User: Which surface of the DUF3179 domain-containing protein does this 71-residue minibinder cover?

Target: MFRGKLDDRLPPVERVVGLNIGDTAVAYPFTLFESITVINDSIADTDIVIFYAPDTLSAFLGEFASDSPAVGSTGVYDPNLDGRRLTFEAKGGSIVDEQTGSEWNIFGEATSGPLEGSVLSPIIHANHFWFAWRVFYPDTAVKRLGESAN

Starting binder: SPTEAEVQAFLEKIVDSYYAVKDRYEAANRKITKAEREREIDALVEELGKEFPAFTEKERRKYARALFNNF

Modelled complex:
Amino acid sequence: MFRGKLDDRLPPVERVVGLNIGDTAVAYPFTLFESITVINDSIADTDIVIFYAPDTLSAFLGEFASDSPAVGSTGVYDPNLDGRRLTFEAKGGSIVDEQTGSEWNIFGEATSGPLEGSVLSPIIHANHFWFAWRVFYPDTAVKRLGESAN
Amino acid sequence: SPTEAEVQAFLEKIVDSYYAVKDRYEAANRKITKAEREREIDALVEELGKEFPAFTEKERRKYARALFNNF
């Protein structure tokens, strides 16, 4: 009889964006990015934004040979700039902040618009398999589509 | 300590081995036993040590078990 069950909230080889802020660990499954490319959220009262660049580079990245699922690039940033929180949306393959309409790249840099030249502060994140992430952070939360920011 | 690229390659090797074992037992139309799983884990841990010297035996075993216990 089991004394402990496997944590099967995600398939073991699911890739996640992992964040550990203070005492709070959260996994964002890569399947979220099939539906959206920007996630505005907060973890333990810390505002974050996650940018996902689609896998248009997957044919090129196939040269890494180890990467069965094609994956895009991810960036995680502090969305506060000059004393205000920005919120972001995906718009026709661009990332745009809703406050000024500036366009941003995956590196958290504003490339055009009123905020051109601004740079968001990066937040350390990890892209891991679920089986590995849960070894490091057994108490991790898992984000799902339709969950409120908090 | 290992680089991010070394960590990714290490974990991908474990995943590749898991599916190779899974495919072998499915082709044989047989369920893997706990004893067989432990032998596969032991073999993988030894192989990982040859390719990934930045990981200790304890670390290799910990991650190998984390995936293989899903059998």
């Amino acid at each position: 009889m089991f004394r402990g069950k496997l944590d099967d909230r995600l398939p073991p080889v699911e890739r996640v964006v992992g964040l550990n802020i203070g005492d709070t660990a959260v996994a964002y499954p890569f399947t979220l990015f099939e539906s959206i490319t920007v996630i505005n959220d907060s973890i333990a009262d810390t505002d974050i934004v996650i940018f996902y660049a689609p896998d248009t580079l997957s044919a090129f990245l196939g040269e890494f040979a180890s990467d069965s699922p094609a994956v895009g690039s991810t960036g995680v940033y502090d969305p506060n700039l000059d004393g205000r929180r920005l919120t972001f949306e995906a718009k026709g393959g661009s990332i745009v902040d809703e406050q000024t309409g500036s366009e941003w790249n995956i590196f958290g840099e504003a490339t055009s618009g009123p905020l051109e030249g601004s740079v968001l502060s990066p937040i350390i994140h990890a892209n891991h398999f679920w089986f590995a992430w849960r070894v490091f952070y057994p108490d991790t939360a898992v984000k799902r589509l339709g969950e409120s920011a908090n | 300590s290992p680089t991010e690229a070394e960590v990714q390659a290490f974990l991908e090797k474990i995943v590749d081995s898991y599916y190779a074992v899974k495919d072998r037992y499915e082709a044989a139309n047989r369920k893997i036993t706990k004893a067989e799983r432990e032998r596969e884990i032991d073999a993988l841990v030894e192989e990982l040590g040859k390719e990934f010297p930045a990981f200790t035996e304890k670390e290799r075993r910990k991650y190998a078990r984390a995936l293989f216990n899903n059998f």

Expert: It covers a largely hydrophobic patch formed by the target's loop residues Pro12 and Val13, strand residue Phe129, and helical residues Phe131, Ala132, Val135 and Phe136. The binder meets it with helices 1 and 3. All structures and binding effects here are computed, not measured.

User: Call the best binder so far the baseline. Its Tyr63, in helix 3, rests against target Ala132, Val135 and Phe136. How does a Tyr63→Arg candidate compare?

Expert: It is predicted to bind far more weakly, with no reliable placement on the target. Arginine probably fits poorly because it puts a charge where a ring covered nonpolar side chains.

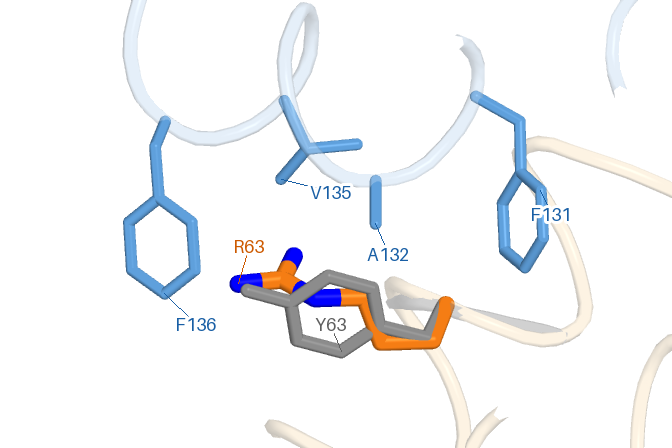
Tyr63→Arg overlaid on the baseline pose, with the old side chain gray, the new one orange, and target Phe131, Ala132, Val135 and Phe136 blue. Throughout, dashed lines are the polar contacts of just the one model drawn; the discussion ignores those that don't recur across predictions.

User: Binder Leu67, also in helix 3, touches target Pro12 and Phe131. Would Leu67→Val make a poorer binder?

Expert: Yes, a poorer one in the predictions. Its contacts are uncertain, but valine may be too short to bridge the target's loop and helix, and it favors helices less than leucine does.

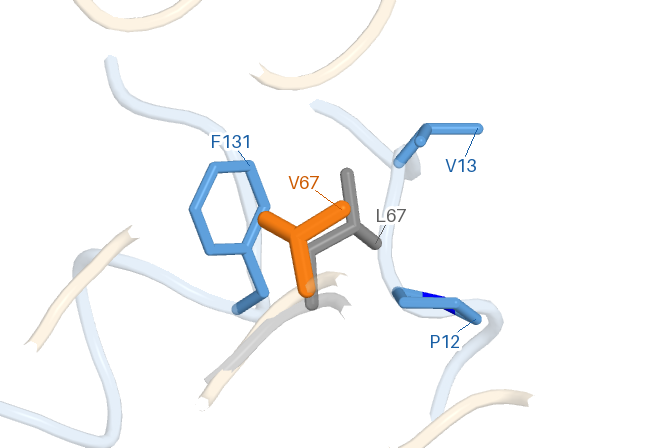
Leu67→Val overlaid on the baseline pose beside target Pro12, Val13 and Phe131.

User: In binder helix 1, Leu11 contacts target Phe131 and Ala132, and Ile14 contacts that same phenylalanine. Would Leu11→Phe + Ile14→Arg lose grip?

Expert: Yes, its modelled grip loosens greatly, and no clear binding arrangement emerges. The larger ring might crowd the interface, or arginine might spoil nonpolar packing; the pair doesn't separate these effects.

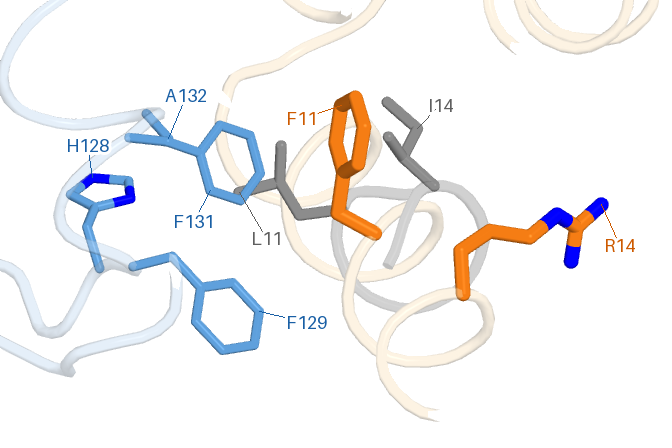
Leu11→Phe + Ile14→Arg with target His128, Phe129, Phe131 and Ala132.

User: Binder Val15, in helix 1, meets target Phe129 and Phe131, while binder Lys62, in helix 3, lies against target Val135. Does Val15→Tyr + Lys62→Trp improve binding?

Expert: No, predicted binding declines sharply, leaving the pose unresolved. Both mutations add bulky rings, and either could hold the helices away from the target.

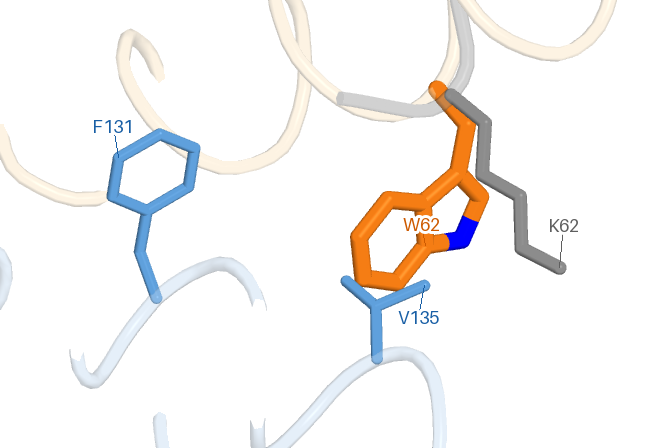
Lys62→Trp overlaid on the baseline pose beside target Phe131 and Val135.

User: Phe71, at the binder's tail, has no lasting target contact. Should Phe71→Leu go into affinity maturation?

Expert: Yes, it is predicted to boost binding and joins the baseline. Leucine makes no lasting contact either, and a backbone hydrogen bond from binder Ala66 to target Arg134 disappears, so the contacts don't explain the gain.

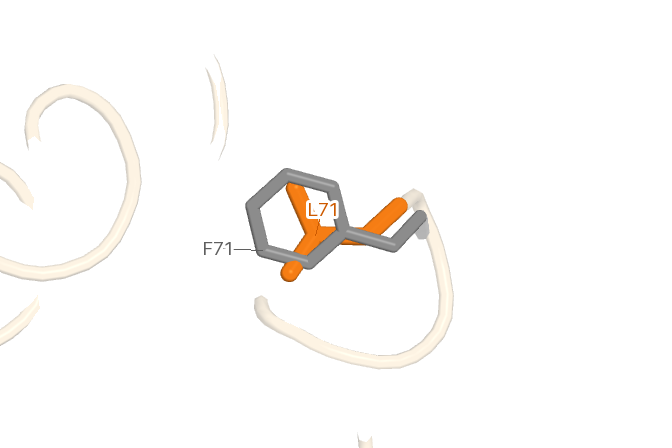
Phe71→Leu, with no target residue near enough to draw.

User: Binder Ala66, in helix 3, now just grazes target Phe131 and Val135. How does Ala66→Val + Leu67→Val bind, given that it also shortens the leucine beside target Pro12?

Expert: Far more weakly than the new baseline, by prediction, and without a trustworthy pose. Adjacent valines, which branch close to the backbone, could strain the helix as well as alter its packing.

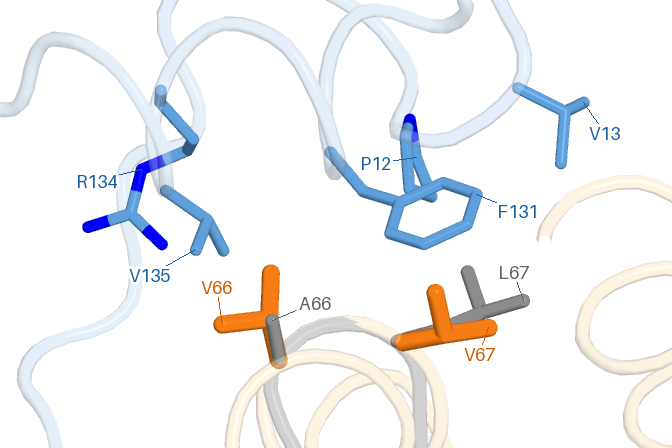
Ala66→Val + Leu67→Val overlaid on the baseline pose beside target Pro12, Val13, Phe131, Arg134 and Val135.

User: Suppose Lys62→Leu + Leu67→Ala were present, replacing the lysine on target Val135 and the leucine on target Pro12 and Phe131. Would the binder be poorer?

Expert: Yes, it is expected to be much poorer, and its position is uncertain. Alanine probably leaves a hydrophobic gap, although the mutation at 62 may contribute.

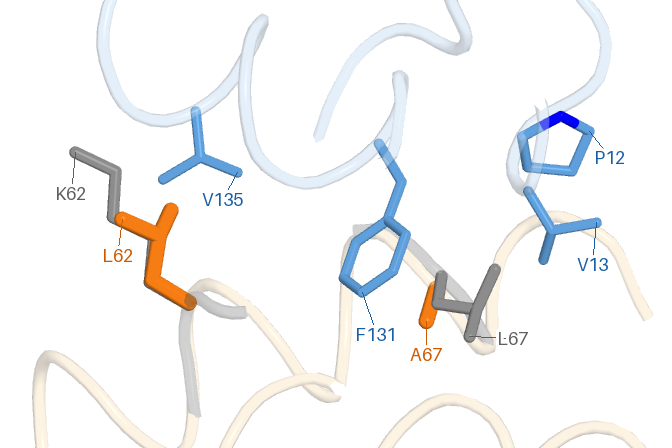
Lys62→Leu + Leu67→Ala overlaid on the baseline pose beside target Pro12, Val13, Phe131 and Val135.

User: Binder Tyr63 and Leu67 together span the patch from target Phe136 to Pro12. Would Tyr63→Arg + Leu67→Lys loosen that grip?

Expert: Yes, the computed grip is far looser, with no convincing fit. Burying positive charges on this oily surface would likely cost them their surrounding water for little return.

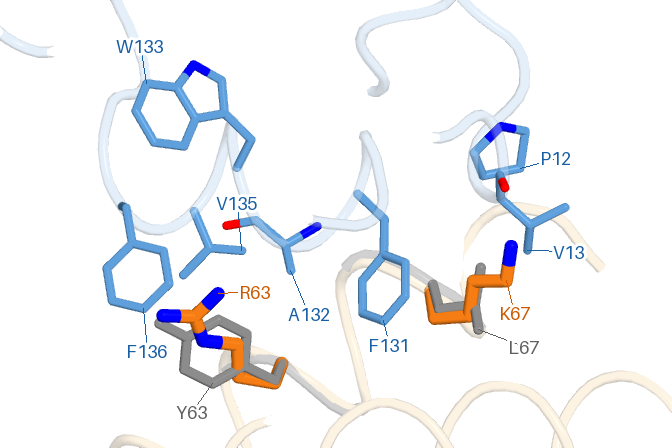
Tyr63→Arg + Leu67→Lys overlaid on the baseline pose beside target Pro12, Phe131, Ala132, Val135 and Phe136.

User: Binder Glu4, early in helix 1, only brushes target His128. Does Glu4→Ile + Leu67→Pro, which also replaces the leucine against target Phe131, improve on the baseline?

Expert: No, modelled binding falls steeply, and the new contacts can't be assigned. Proline plausibly disrupts helix 3 while removing leucine's packing, but neither mutation is tested alone.

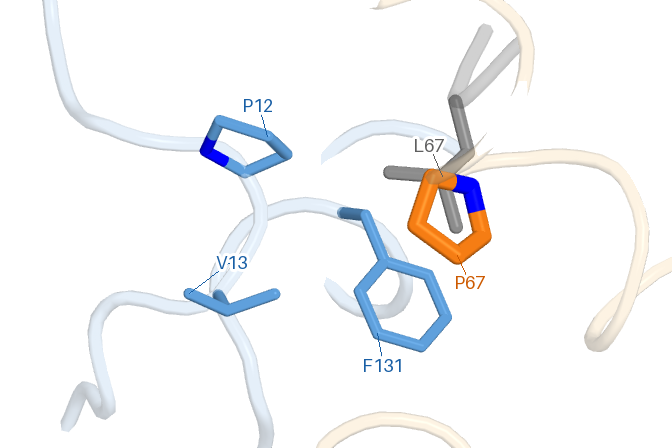
Leu67→Pro with target Pro12, Val13 and Phe131.

User: In this baseline, binder Val15 nestles among target Val13, Phe129 and Phe131. Does Val15→Ser belong in affinity maturation?

Expert: No, it is predicted to undermine binding severely. No dependable pose results, and a small polar serine presumably can't replace valine within that nonpolar cluster.

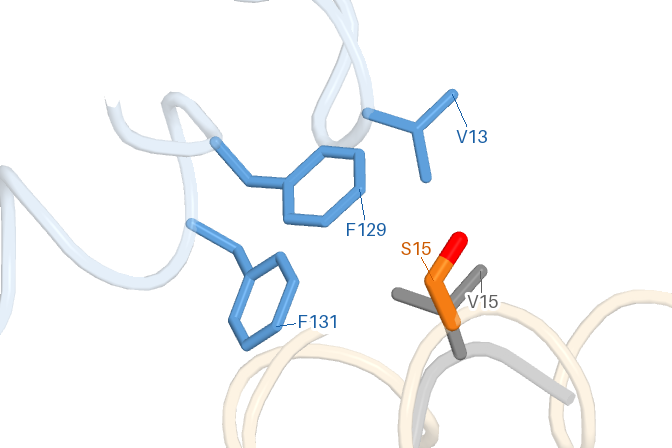
Val15→Ser with target Val13, Phe129 and Phe131.

User: Binder Leu11 currently touches target Phe129, Phe131 and Ala132, and binder Leu67 still meets target Pro12 and Phe131. Describe how Leu11→Ser + Leu67→Tyr binds.

Expert: It is computed to bind much more weakly, in no well-defined orientation. Serine may give up useful packing, tyrosine may be too large for its site, or both.

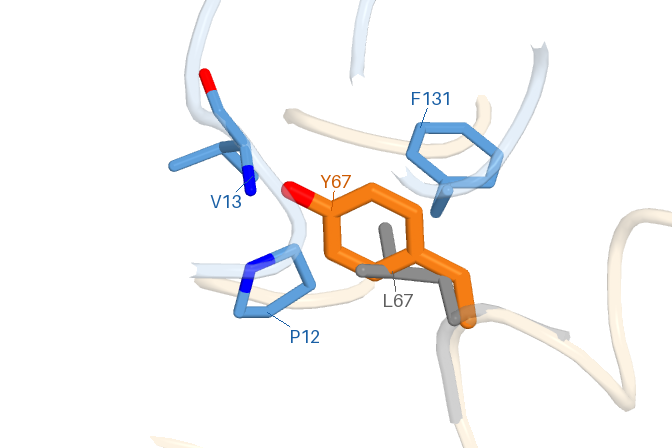
Leu67→Tyr overlaid on the baseline pose beside target Pro12, Val13 and Phe131.

User: Val15→Leu + Ala66→Trp enlarges both the valine against target Phe129 and the alanine skimming target Phe131 and Val135. Is this candidate a poorer binder?

Expert: Yes, far poorer according to the predictions, which don't settle on a complex. Crowding is plausible, since both positions border target Phe131.

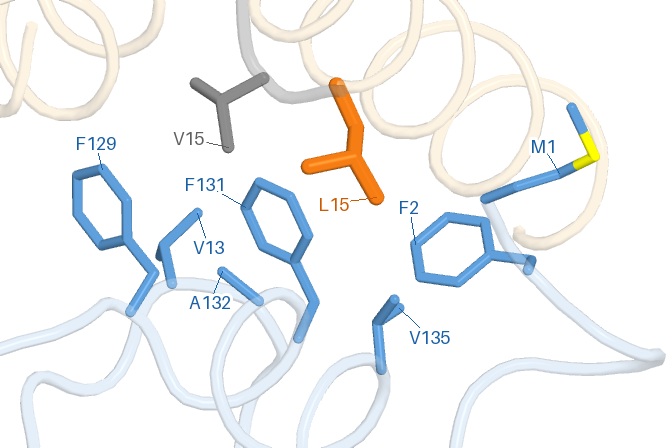
Val15→Leu with target residues including Val13, Phe129 and Phe131.

User: Would Leu67→Val alone, trimming the contact with target Pro12 and Phe131, lose grip now that the baseline carries Leu71?

Expert: Yes, its expected grip loosens, this time greatly. The pose is again unclear, and losses in both backgrounds suggest that leucine's reach and shape matter.

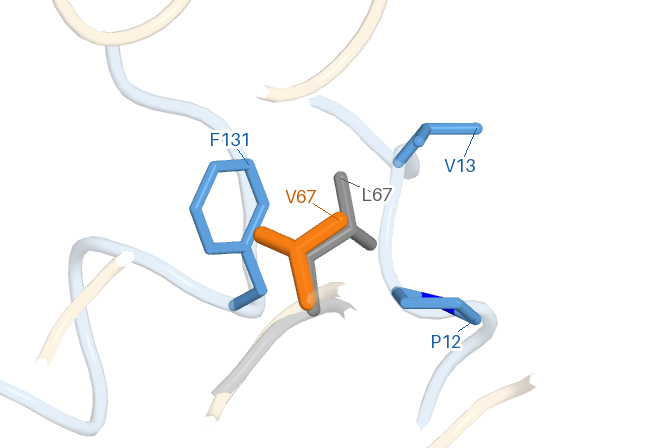
Leu67→Val overlaid on the baseline pose near target Pro12, Val13 and Phe131.

User: And does Val15→Leu alone improve binding, where valine meets target Val13, Phe129 and Phe131?

Expert: No, predicted binding drops heavily even without tryptophan at 66, and the binder can't be placed reliably. With serine also losing, this site seems to need valine's compact shape as well as its hydrophobicity.

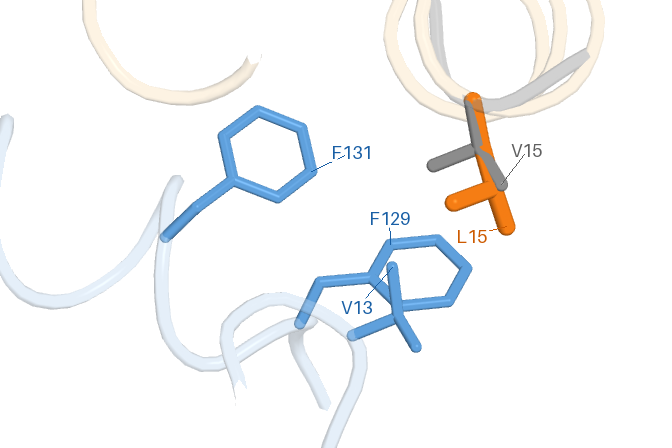
Val15→Leu overlaid on the baseline pose beside target Val13, Phe129 and Phe131.

User: Binder Tyr63 still covers target Ala132, Val135 and Phe136. On this baseline, should Tyr63→Arg go forward?

Expert: No, it again badly undermines modelled binding and yields no credible pose. The changed tail apparently can't compensate for exchanging the ring for a charge.

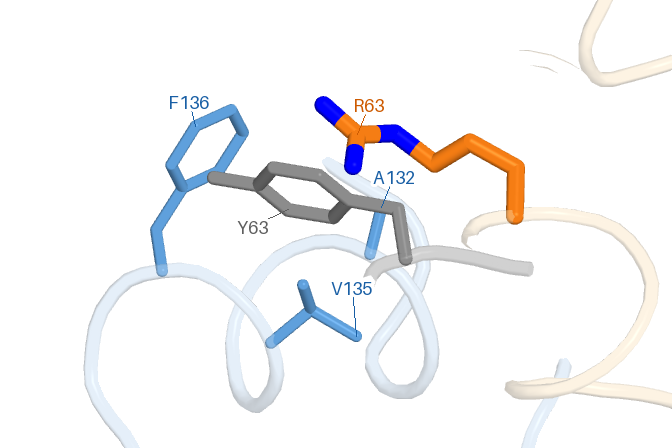
Tyr63→Arg with target Ala132, Val135 and Phe136.

User: Binder Asn70, late in helix 3, touches target Pro12. How does Tyr63→Phe + Asn70→His compare, with that same tyrosine changed too?

Expert: It is predicted to bind far more tightly, and both mutations join the baseline. The pose shifts. Binder Phe63 keeps the contacts with target Ala132, Val135 and Phe136, while binder His70 reaches target Leu6 as well as Pro12. Dropping the hydroxyl may suit the nonpolar surface, and histidine's ring may cover the loop better, but neither mutation can be credited separately.

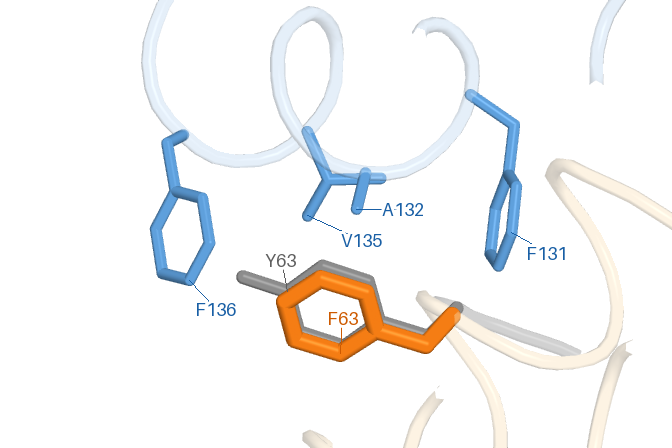
Tyr63→Phe with target Phe131, Ala132, Val135 and Phe136.

User: Binder Leu11 sits against target Phe129, Phe131 and Ala132. Suppose Leu11→Glu were present: would binding be poorer?

Expert: No, it is predicted to be better, so this candidate becomes the baseline. Glutamate gives up target Phe131 but lies against target His128, Phe129 and Ala132, hydrogen-bonding to His128 and the Phe129 backbone. Binder Leu67 also gains contact with target Val13. Glutamate's carbon chain probably preserves some packing while its carboxylate finds polar partners that leucine can't use.

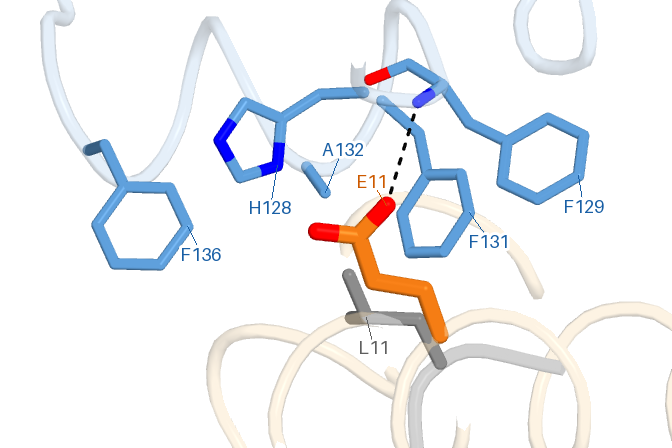
Leu11→Glu with target His128, Phe129, Phe131, Ala132 and Phe136.

User: Which candidate ranks best overall?

Expert: The one carrying Leu11→Glu + Tyr63→Phe + Asn70→His + Phe71→Leu. Its predicted binding is far better than the starting binder's, and its interface is modelled with confidence.

Its sequence: SPTEAEVQAFEEKIVDSYYAVKDRYEAANRKITKAEREREIDALVEELGKEFPAFTEKERRKFARALFNHL

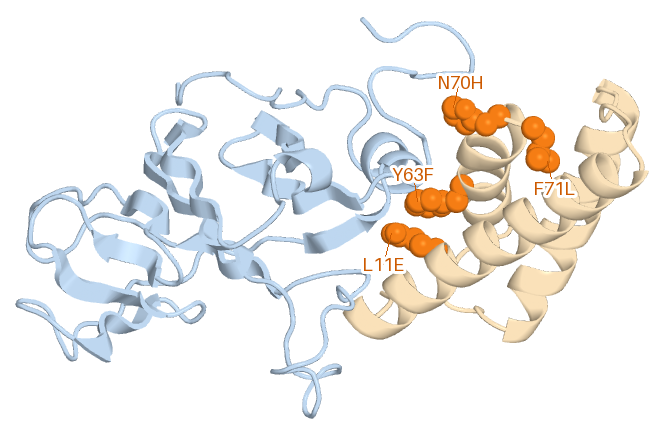
The whole final complex, with the target pale blue, the binder pale orange and side chains that differ from the start as orange spheres.

User: What does this target want from a binder?

Expert: The predictions favor a closely fitted hydrophobic core with specific polar contacts beside it. On binder helix 1, that means compact Val15 among target Val13, Phe129 and Phe131, and a hydrogen-bond acceptor, Glu11, facing target His128 and the Phe129 backbone. Binder Glu12, Ile14 and Tyr19 add packing, though none is varied alone.

On helix 3, they favor an aromatic ring at 63 over target Ala132, Val135 and Phe136, and leucine at 67 bridging target Pro12, Val13 and Phe131. Binder Lys62 stays against target Val135. Binder His70, reaching target Leu6, is favored together with Phe63, and Leu71 is favored for no evident structural reason.

They disfavor arginine at binder position 63, serine or leucine at 15, and valine at 67. Every other replacement at 67, and tryptophan at 62 or 66, also loses predicted binding, though each appears only alongside another mutation.